# A nanobody interface on a Streptomyces ArsC/Spx/MgsR family protein

An aspartate on a helix of the target, an ArsC/Spx/MgsR family protein from Streptomyces, lies against aromatic side chains of the starting nanobody and accepts hydrogen bonds from them. Nearby, the nanobody's CDR3 loop pairs with a target strand, while CDR1 and CDR2 meet a loop proline. All structures and binding outcomes here are computed estimates of interface quality, untested by experiment.

Target sequence: MEIWINPACSKCRSALSLLDAEAAQYTVRHYLEEPPTVAERDAVLRRLALEPWDLTRLGEPVAAELGLATWPREAADRTRWIETPAAHPALIQRPVITADDGTAVLGRSPESVRSVLPRHRDTSSAAAEQ

Starting nanobody: QVQLQESGGGLVQPGGSLRLSCAASGSISKIFGIGWYRQVPGKERELVATIWIVGYIYFADSARGRFTISRGNAKNTVYLQMNNLKPEDTAVYYCWSIVLRGSGFNTWGQGTQVTVSS

Predicted structure:
């Protein structure tokens, strides 16, 4: 399990606290210092089943500087919407959690964070009592 | 991999102070954050405090104002200073670390007992 983290983000800290309370194993990506590549972003968007504009923080000052709110959001625009945030990692909505089975979530709620937890551990505990 | 070793636990009277230490070894340059959880037997682990590599510090409400967290000069040791201790602070205290990709997973220490009783 890998999680994309900005330590200044309260949603990131909440997601980590929930994972730690469940004794989950993960590694962290400090995506502001190690920005995801275009390829990594594309793979994550496919696993999230999201469009690139759904993963873009339009409230950031750089979004206004680029005029992102005015960009068209059609299939032909997908590549531009992936490539631009790759140059401006502050635009990335976070935290992004990628599970070992290839699923991904945007961990902005307890429900979404819990959805990536391994079900095998809970099932094994219940079965072991028999 | 990162390995963590706690020390400084013990028995203290209410109102007293303890200083816990966590020494990290192994891939210490990949530590993204380090901190403390505590666990009372039969209960889930509770976050106490965290210090991140970028300098952000978080305290749980139960620790805020009474505890401080700091790093040593080499950044491989973290200290939890606990003041005005109360009986409800009695727990096993675990050092814990968040690790950057490529160096293994988040890591827990073995724990150190803190007991606050008259």

Numbering is sequential along each chain, rather than by an antibody scheme. Each step mutates the nanobody and is compared with the incumbent, the best design so far.

## The proline loop and the strand edge

Step 1 makes Tyr56Val in CDR2, where the tyrosine only grazes target Pro7. Predicted binding is essentially unchanged, and the starting design stays. Valine has no persistent target contact, and the binder's Leu100 stops packing on target Val28. The ring seems to contribute little here.

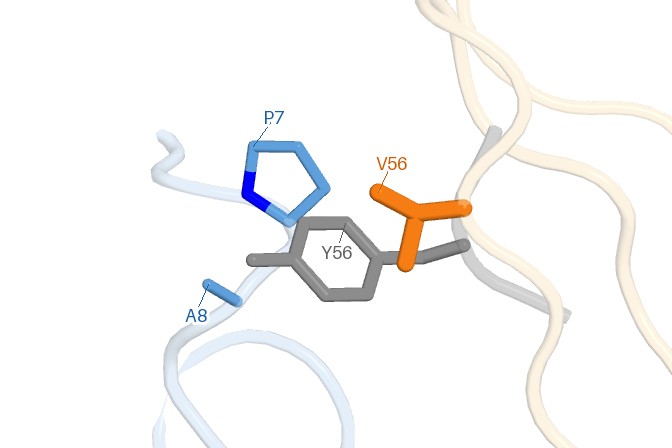
Tyr56Val beside target Pro7 and Ala8, with the old side chain gray, the new one orange and target residues blue. Throughout, dashed lines are the polar contacts of just the one model drawn; the text goes by what most predictions agree on, which may be fewer bonds.

Step 2 combines Trp52Glu, Trp96Leu and Arg101Trp. Trp52 rests on target Pro7 and Arg13, and Trp96 hydrogen-bonds to the helix aspartate, Asp20. Arg101 forms salt bridges with target Glu2, Glu34 and Glu40, packs on Arg29 despite their like charges, and pairs its backbone with Val28. The variant is predicted to weaken binding greatly, and no reliable pose emerges. Aromatic packing, a hydrogen-bond donor and a positive charge go together, so their costs cannot be separated.

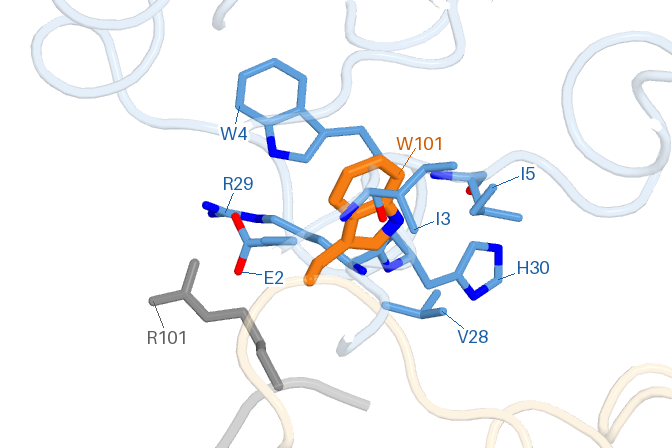
Arg101Trp, laid onto the incumbent's pose, near target Glu2, Val28 and Arg29.

In step 3, Gly104His replaces a CDR3 glycine that brushes target Tyr26 and Thr27. This mutation alone is predicted to weaken binding sharply, leaving the placement uncertain. Such light contacts do not explain the loss, but the loop may need glycine's small size or backbone freedom.

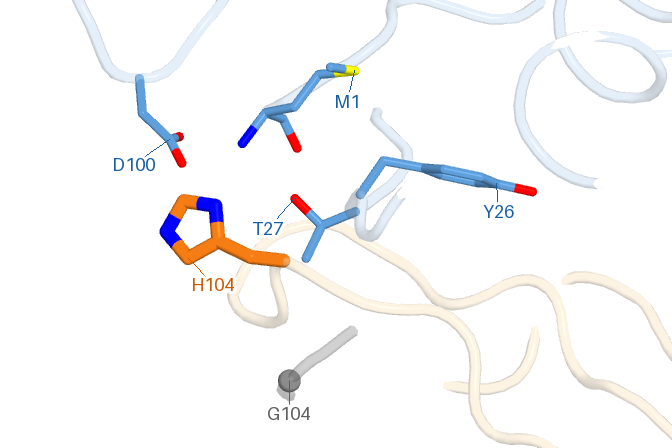
Gly104His, laid onto the incumbent's pose, near target Tyr26 and Thr27.

Step 4 introduces Phe32Ser, Leu100Tyr and Arg101Asp. Phe32, in CDR1, covers target Ile5, Pro7, Val28 and His30; Leu100 packs on Val28; and Arg101 faces the glutamates. Predicted binding is much weaker, with no dependable pose. Serine probably leaves a largely nonpolar patch uncovered, and aspartate would bring negative charge to an acidic site.

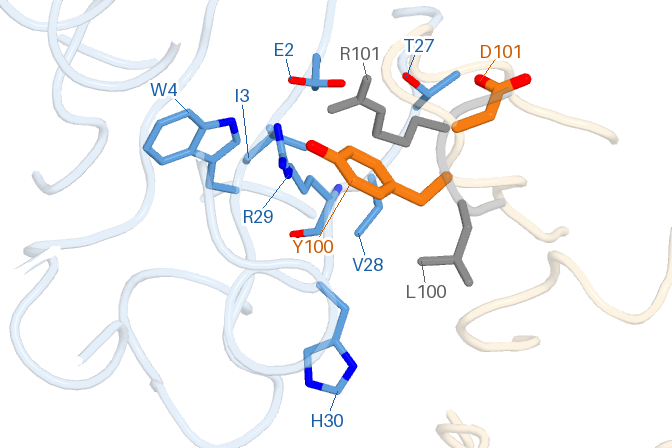
Arg101Asp and Leu100Tyr, laid onto the incumbent's pose, near target Glu2, Val28 and Arg29.

Step 5 tests Ile98Leu, Arg101Lys and Asn106Asp. Ile98 packs on target Val28, Arg101 makes its salt bridges, and Asn106 hydrogen-bonds to target Asp20 and the backbone of Ala24 and Tyr26. The set is predicted to weaken binding severely, and no clear pose remains. Lysine keeps the charge but lacks arginine's broad hydrogen-bonding group, while aspartate loses the amide donor and may repel target Asp20. Any of these conservative-looking mutations could be responsible.

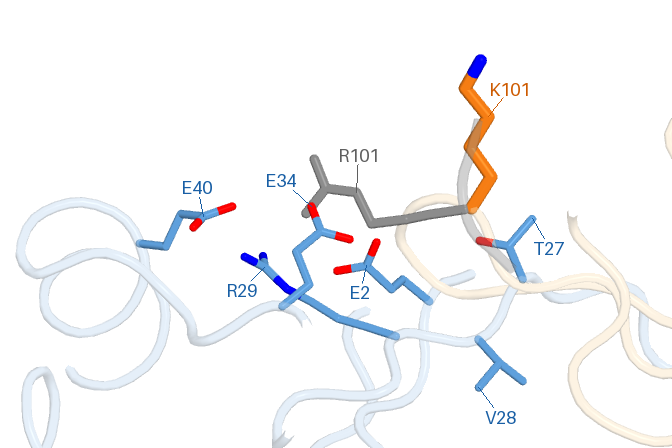
Arg101Lys, laid onto the incumbent's pose, near target Glu2, Glu34 and Glu40.

Leu100Asn, in step 6, changes only the leucine lying against target Val28. It is predicted to weaken binding markedly, and the nanobody cannot be placed reliably. Since step 1 loses that contact at no evident cost, packing alone is a poor explanation. Asparagine may instead alter the shape of CDR3.

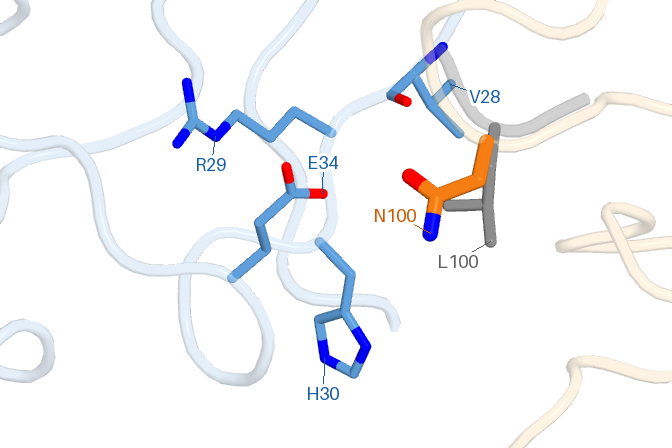
Leu100Asn near target Val28, Arg29 and His30.

Step 7 brings together Trp52Gln, Val99Glu and Leu100Glu. Trp52 contacts target Pro7 and Arg13, Val99 pairs its backbone with target Val28, and Leu100 packs on that valine. The prediction is for far weaker binding, without a settled pose. Added carboxylates near the target's glutamates are a plausible cause, as is the missing aromatic ring.

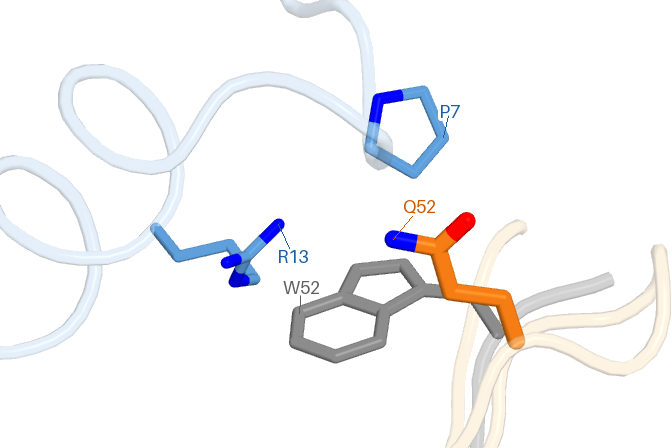
Trp52Gln, laid onto the incumbent's pose, near target Pro7 and Arg13.

Step 8 applies Phe32Pro, Arg101Glu and Phe105Asn. Phe32 covers the patch around target Ile5, Arg101 meets the glutamates, and Phe105 lies on target Gln25 and Tyr26. Together they are predicted to weaken binding substantially, and the pose is unresolved. Charge reversal and reduced aromatic packing probably both count against the variant.

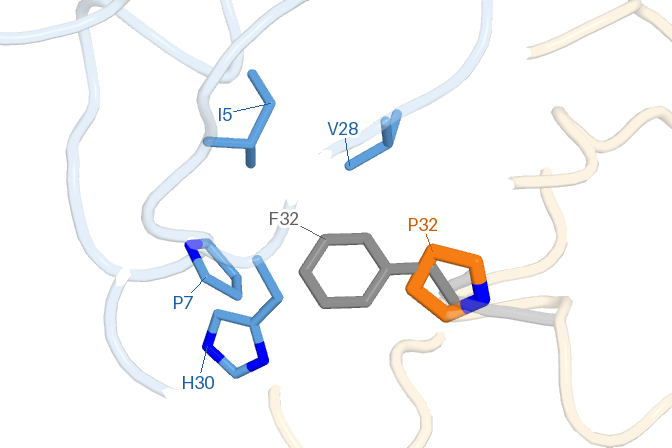
Phe32Pro, laid onto the incumbent's pose, near target Ile5, Pro7, Val28 and His30.

## CDR2 and the helix arginine

Step 9 makes Trp52Phe, changing the ring that rests on target Pro7 and Arg13. It is predicted to strengthen binding, and the variant becomes the incumbent. Phenylalanine keeps the Pro7 contact but loses Arg13, and Leu100 again stops packing on target Val28. The smaller ring may let CDR2 settle differently: the binder's Tyr56 now packs on target Pro7 and Ala8 and hydrogen-bonds to Arg13, on which Tyr58 also packs.

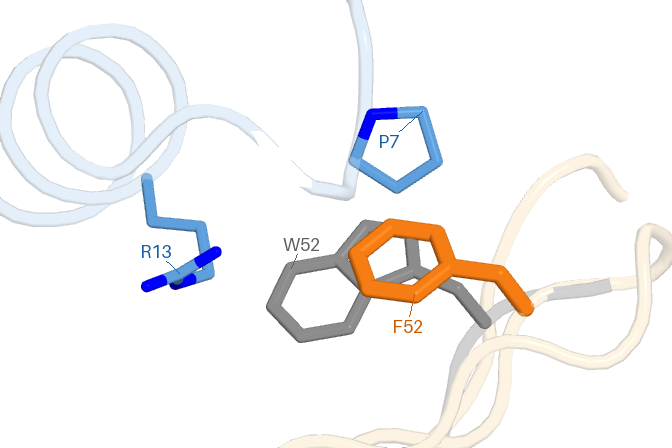
Trp52Phe beside target Pro7 and Arg13.

Step 10 combines Val54Thr, Tyr58Phe and Phe105Arg. Val54 skims target Pro7 and His30, Tyr58 leans on Arg13, and Phe105 spans target Gln25, Tyr26 and Thr27. The combination is predicted to weaken binding greatly and gives no trustworthy pose. Replacing the ring at 105 with a flexible, charged chain is the most drastic change and a likely contributor, though it is not isolated.

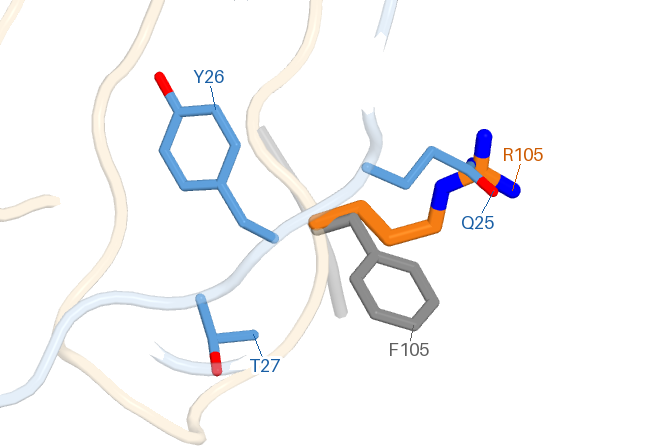
Phe105Arg, laid onto the incumbent's pose, near target Gln25, Tyr26 and Thr27.

Step 11 joins Val54Thr with Tyr56Val and Tyr58Asp. Val54 lies lightly against target Pro7 and His30, Tyr56 contacts Pro7, Ala8 and Arg13, and Tyr58 packs on Arg13. This set is predicted to strengthen binding, and it is carried forward with Phe52. Thr54 and Val56 both pack on target Pro7, Asp58 forms a salt bridge with Arg13, and Phe52 gains contact with target Arg13 and Leu16. Charge pairing and a closer fit of smaller side chains are plausible reasons, but the credit belongs to the group.

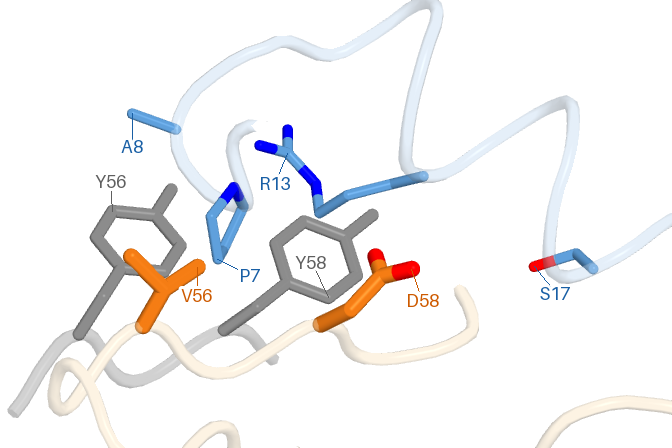
Tyr56Val and Tyr58Asp near target Pro7, Ala8, Arg13 and Ser17.

## CDR3 along the target strand

Step 12 introduces Ile98Val, Val99Leu and Gly102Ala. Ile98 packs on target Val28, Val99 pairs with its backbone, and Gly102 has no lasting target contact. The variant is predicted to weaken binding. Val98 touches target Tyr26 and Val28, Leu99 keeps the backbone pairing, Ala102 stays clear, and the binder's Asn106 regains its hydrogen bond to target Asp20. These contacts do not account for the decline.

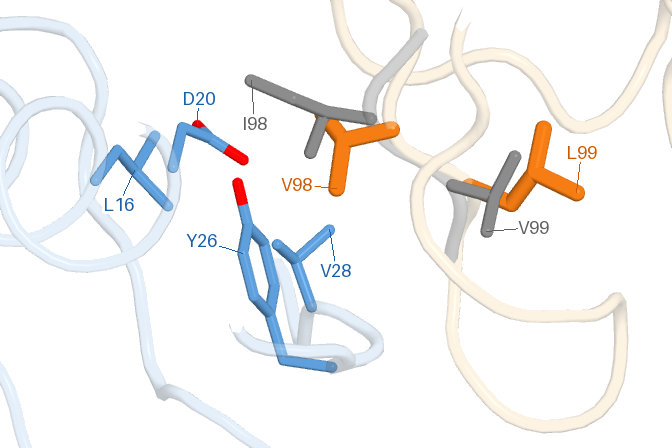
Ile98Val and Val99Leu near target Tyr26 and Val28.

Step 13 pairs Ile98Val and Gly102Ala with Leu100Thr, at a leucine that now only grazes target Thr27, Val28 and His30. Predicted binding is again weaker. Val98 and Asn106 behave as in step 12, Thr100 brushes target Val28, and Ala102 brushes Thr27. The shared mutations may loosen packing or restrict the loop, but neither is tested alone.

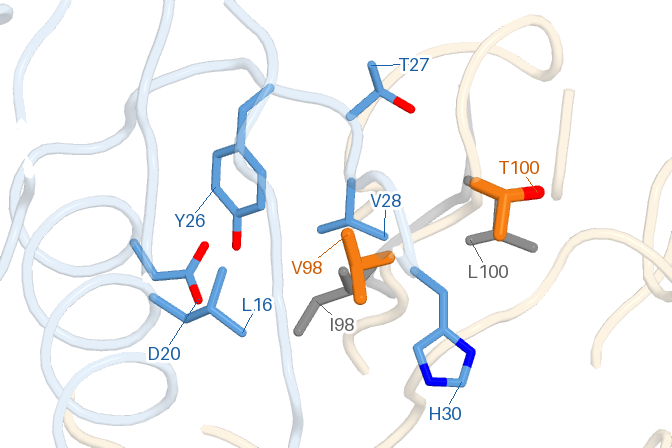
Ile98Val and Leu100Thr near target Tyr26, Val28 and His30.

Step 14 makes only Arg101His. In this incumbent, the arginine forms salt bridges with target Glu2 and Glu34, packs on Arg29 and pairs with the Val28 backbone. Histidine is predicted to weaken binding drastically, leaving no credible pose. Shorter and mostly neutral, it probably cannot maintain the salt bridges.

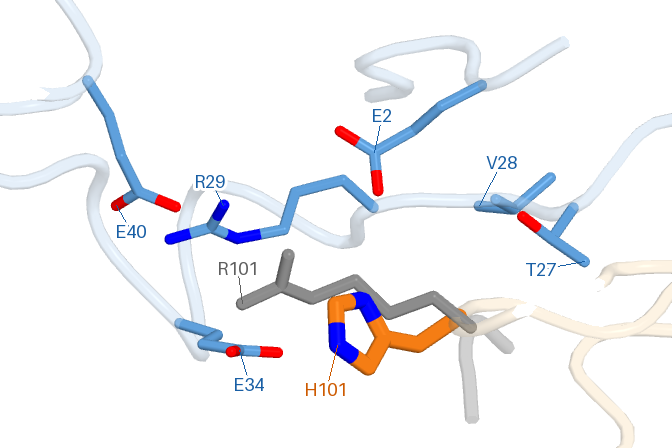
Arg101His, laid onto the incumbent's pose, near target Glu2, Arg29 and Glu34.

Step 15 combines Arg101His with Thr54Asp and Ile98Val, altering the glutamate partner and residues that pack on target Pro7 and Val28. The result is predicted to weaken binding greatly, and the nanobody moves to a different pose. Its Asp54 forms a salt bridge with target Arg46, Val98 grazes Ala49, and His101 hydrogen-bonds to the Ala49 backbone and the target's own Asp54. These contacts probably reflect loss of the original anchoring more than a useful new site.

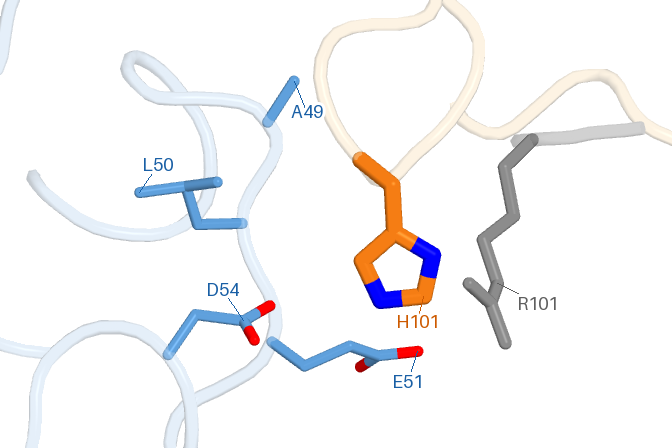
Arg101His near target Ala49, Glu51 and Asp54, with the old binder laid onto the new pose.

Val99Thr, in step 16, changes a residue whose contact is a backbone hydrogen bond with target Val28. Predicted binding becomes much weaker, and the pose is indeterminate. The contacts offer no direct explanation, since threonine has the same backbone groups. Leucine preserves the pairing in step 12, so a nonpolar side chain here may help organize CDR3.

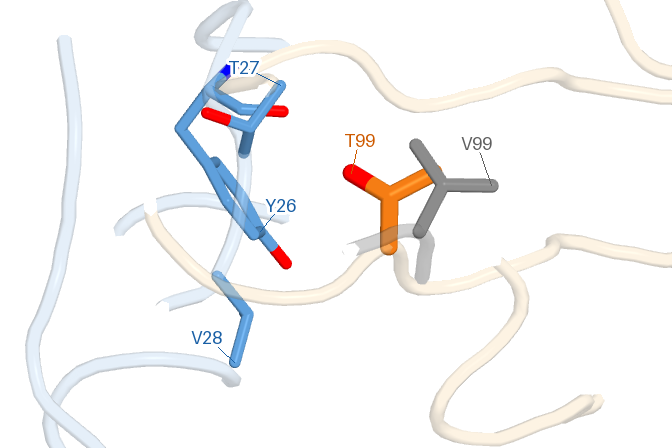
Val99Thr, laid onto the incumbent's pose, near target Tyr26, Thr27 and Val28.

Step 17 applies Arg101Ile, Gly104Ser and Phe105Leu. Arg101 bridges to the target glutamates, Gly104 skims target Thr27, and Phe105 lies along Gln25 to Thr27. The mutations are predicted to weaken binding severely, with no reliable placement. Losing either the arginine or the glycine could suffice, judging by steps 14 and 3.

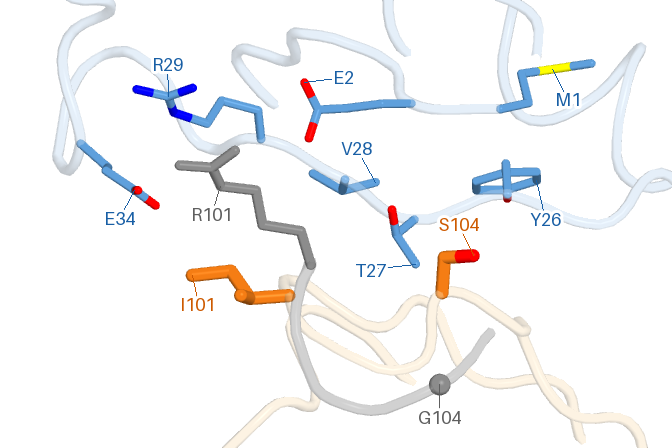
Arg101Ile and Gly104Ser, laid onto the incumbent's pose, near target Glu2, Thr27 and Glu34.

## The whole interface

The best design comes from step 11 and carries Trp52Phe, Val54Thr, Tyr56Val and Tyr58Asp, all in CDR2. It is predicted to bind much more strongly than the start, although confidence in its interface is only moderate.

Final nanobody: QVQLQESGGGLVQPGGSLRLSCAASGSISKIFGIGWYRQVPGKERELVATIFITGVIDFADSARGRFTISRGNAKNTVYLQMNNLKPEDTAVYYCWSIVLRGSGFNTWGQGTQVTVSS

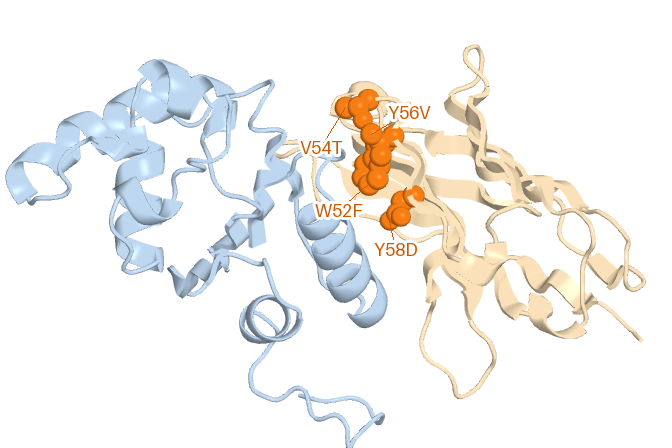
The final complex, with the target pale blue, the binder pale orange and side chains that differ from the start as orange spheres.

The predictions favor a CDR3 that pairs with the target backbone at Tyr26 and Val28 and presents Arg101 to target Glu2 and Glu34. Every variant lacking this arginine fares far worse, although only histidine is tested alone. Single mutations also support keeping the binder's Val99, Leu100 and Gly104, perhaps for loop shape.

Target Asp20 is met by hydrogen-bond donors at the binder's Tyr37 and Trp96, with Trp108 packed alongside. The binder's Phe32 covers the patch around target Ile5, Ile98 packs on Val28, and Phe105 and Asn106 lie along the segment around Tyr26. These residues are changed only in combinations or not at all, so their individual importance is less certain.

In CDR2, the predictions favor phenylalanine over tryptophan at 52 and, as a group, compact side chains at 54 and 56 against target Pro7 with an aspartate at 58 facing Arg13. They disfavor polar substitutions at 99 and 100, a side chain at 104, and combinations that add negative charge to CDR3 or remove the rings at 32 and 105.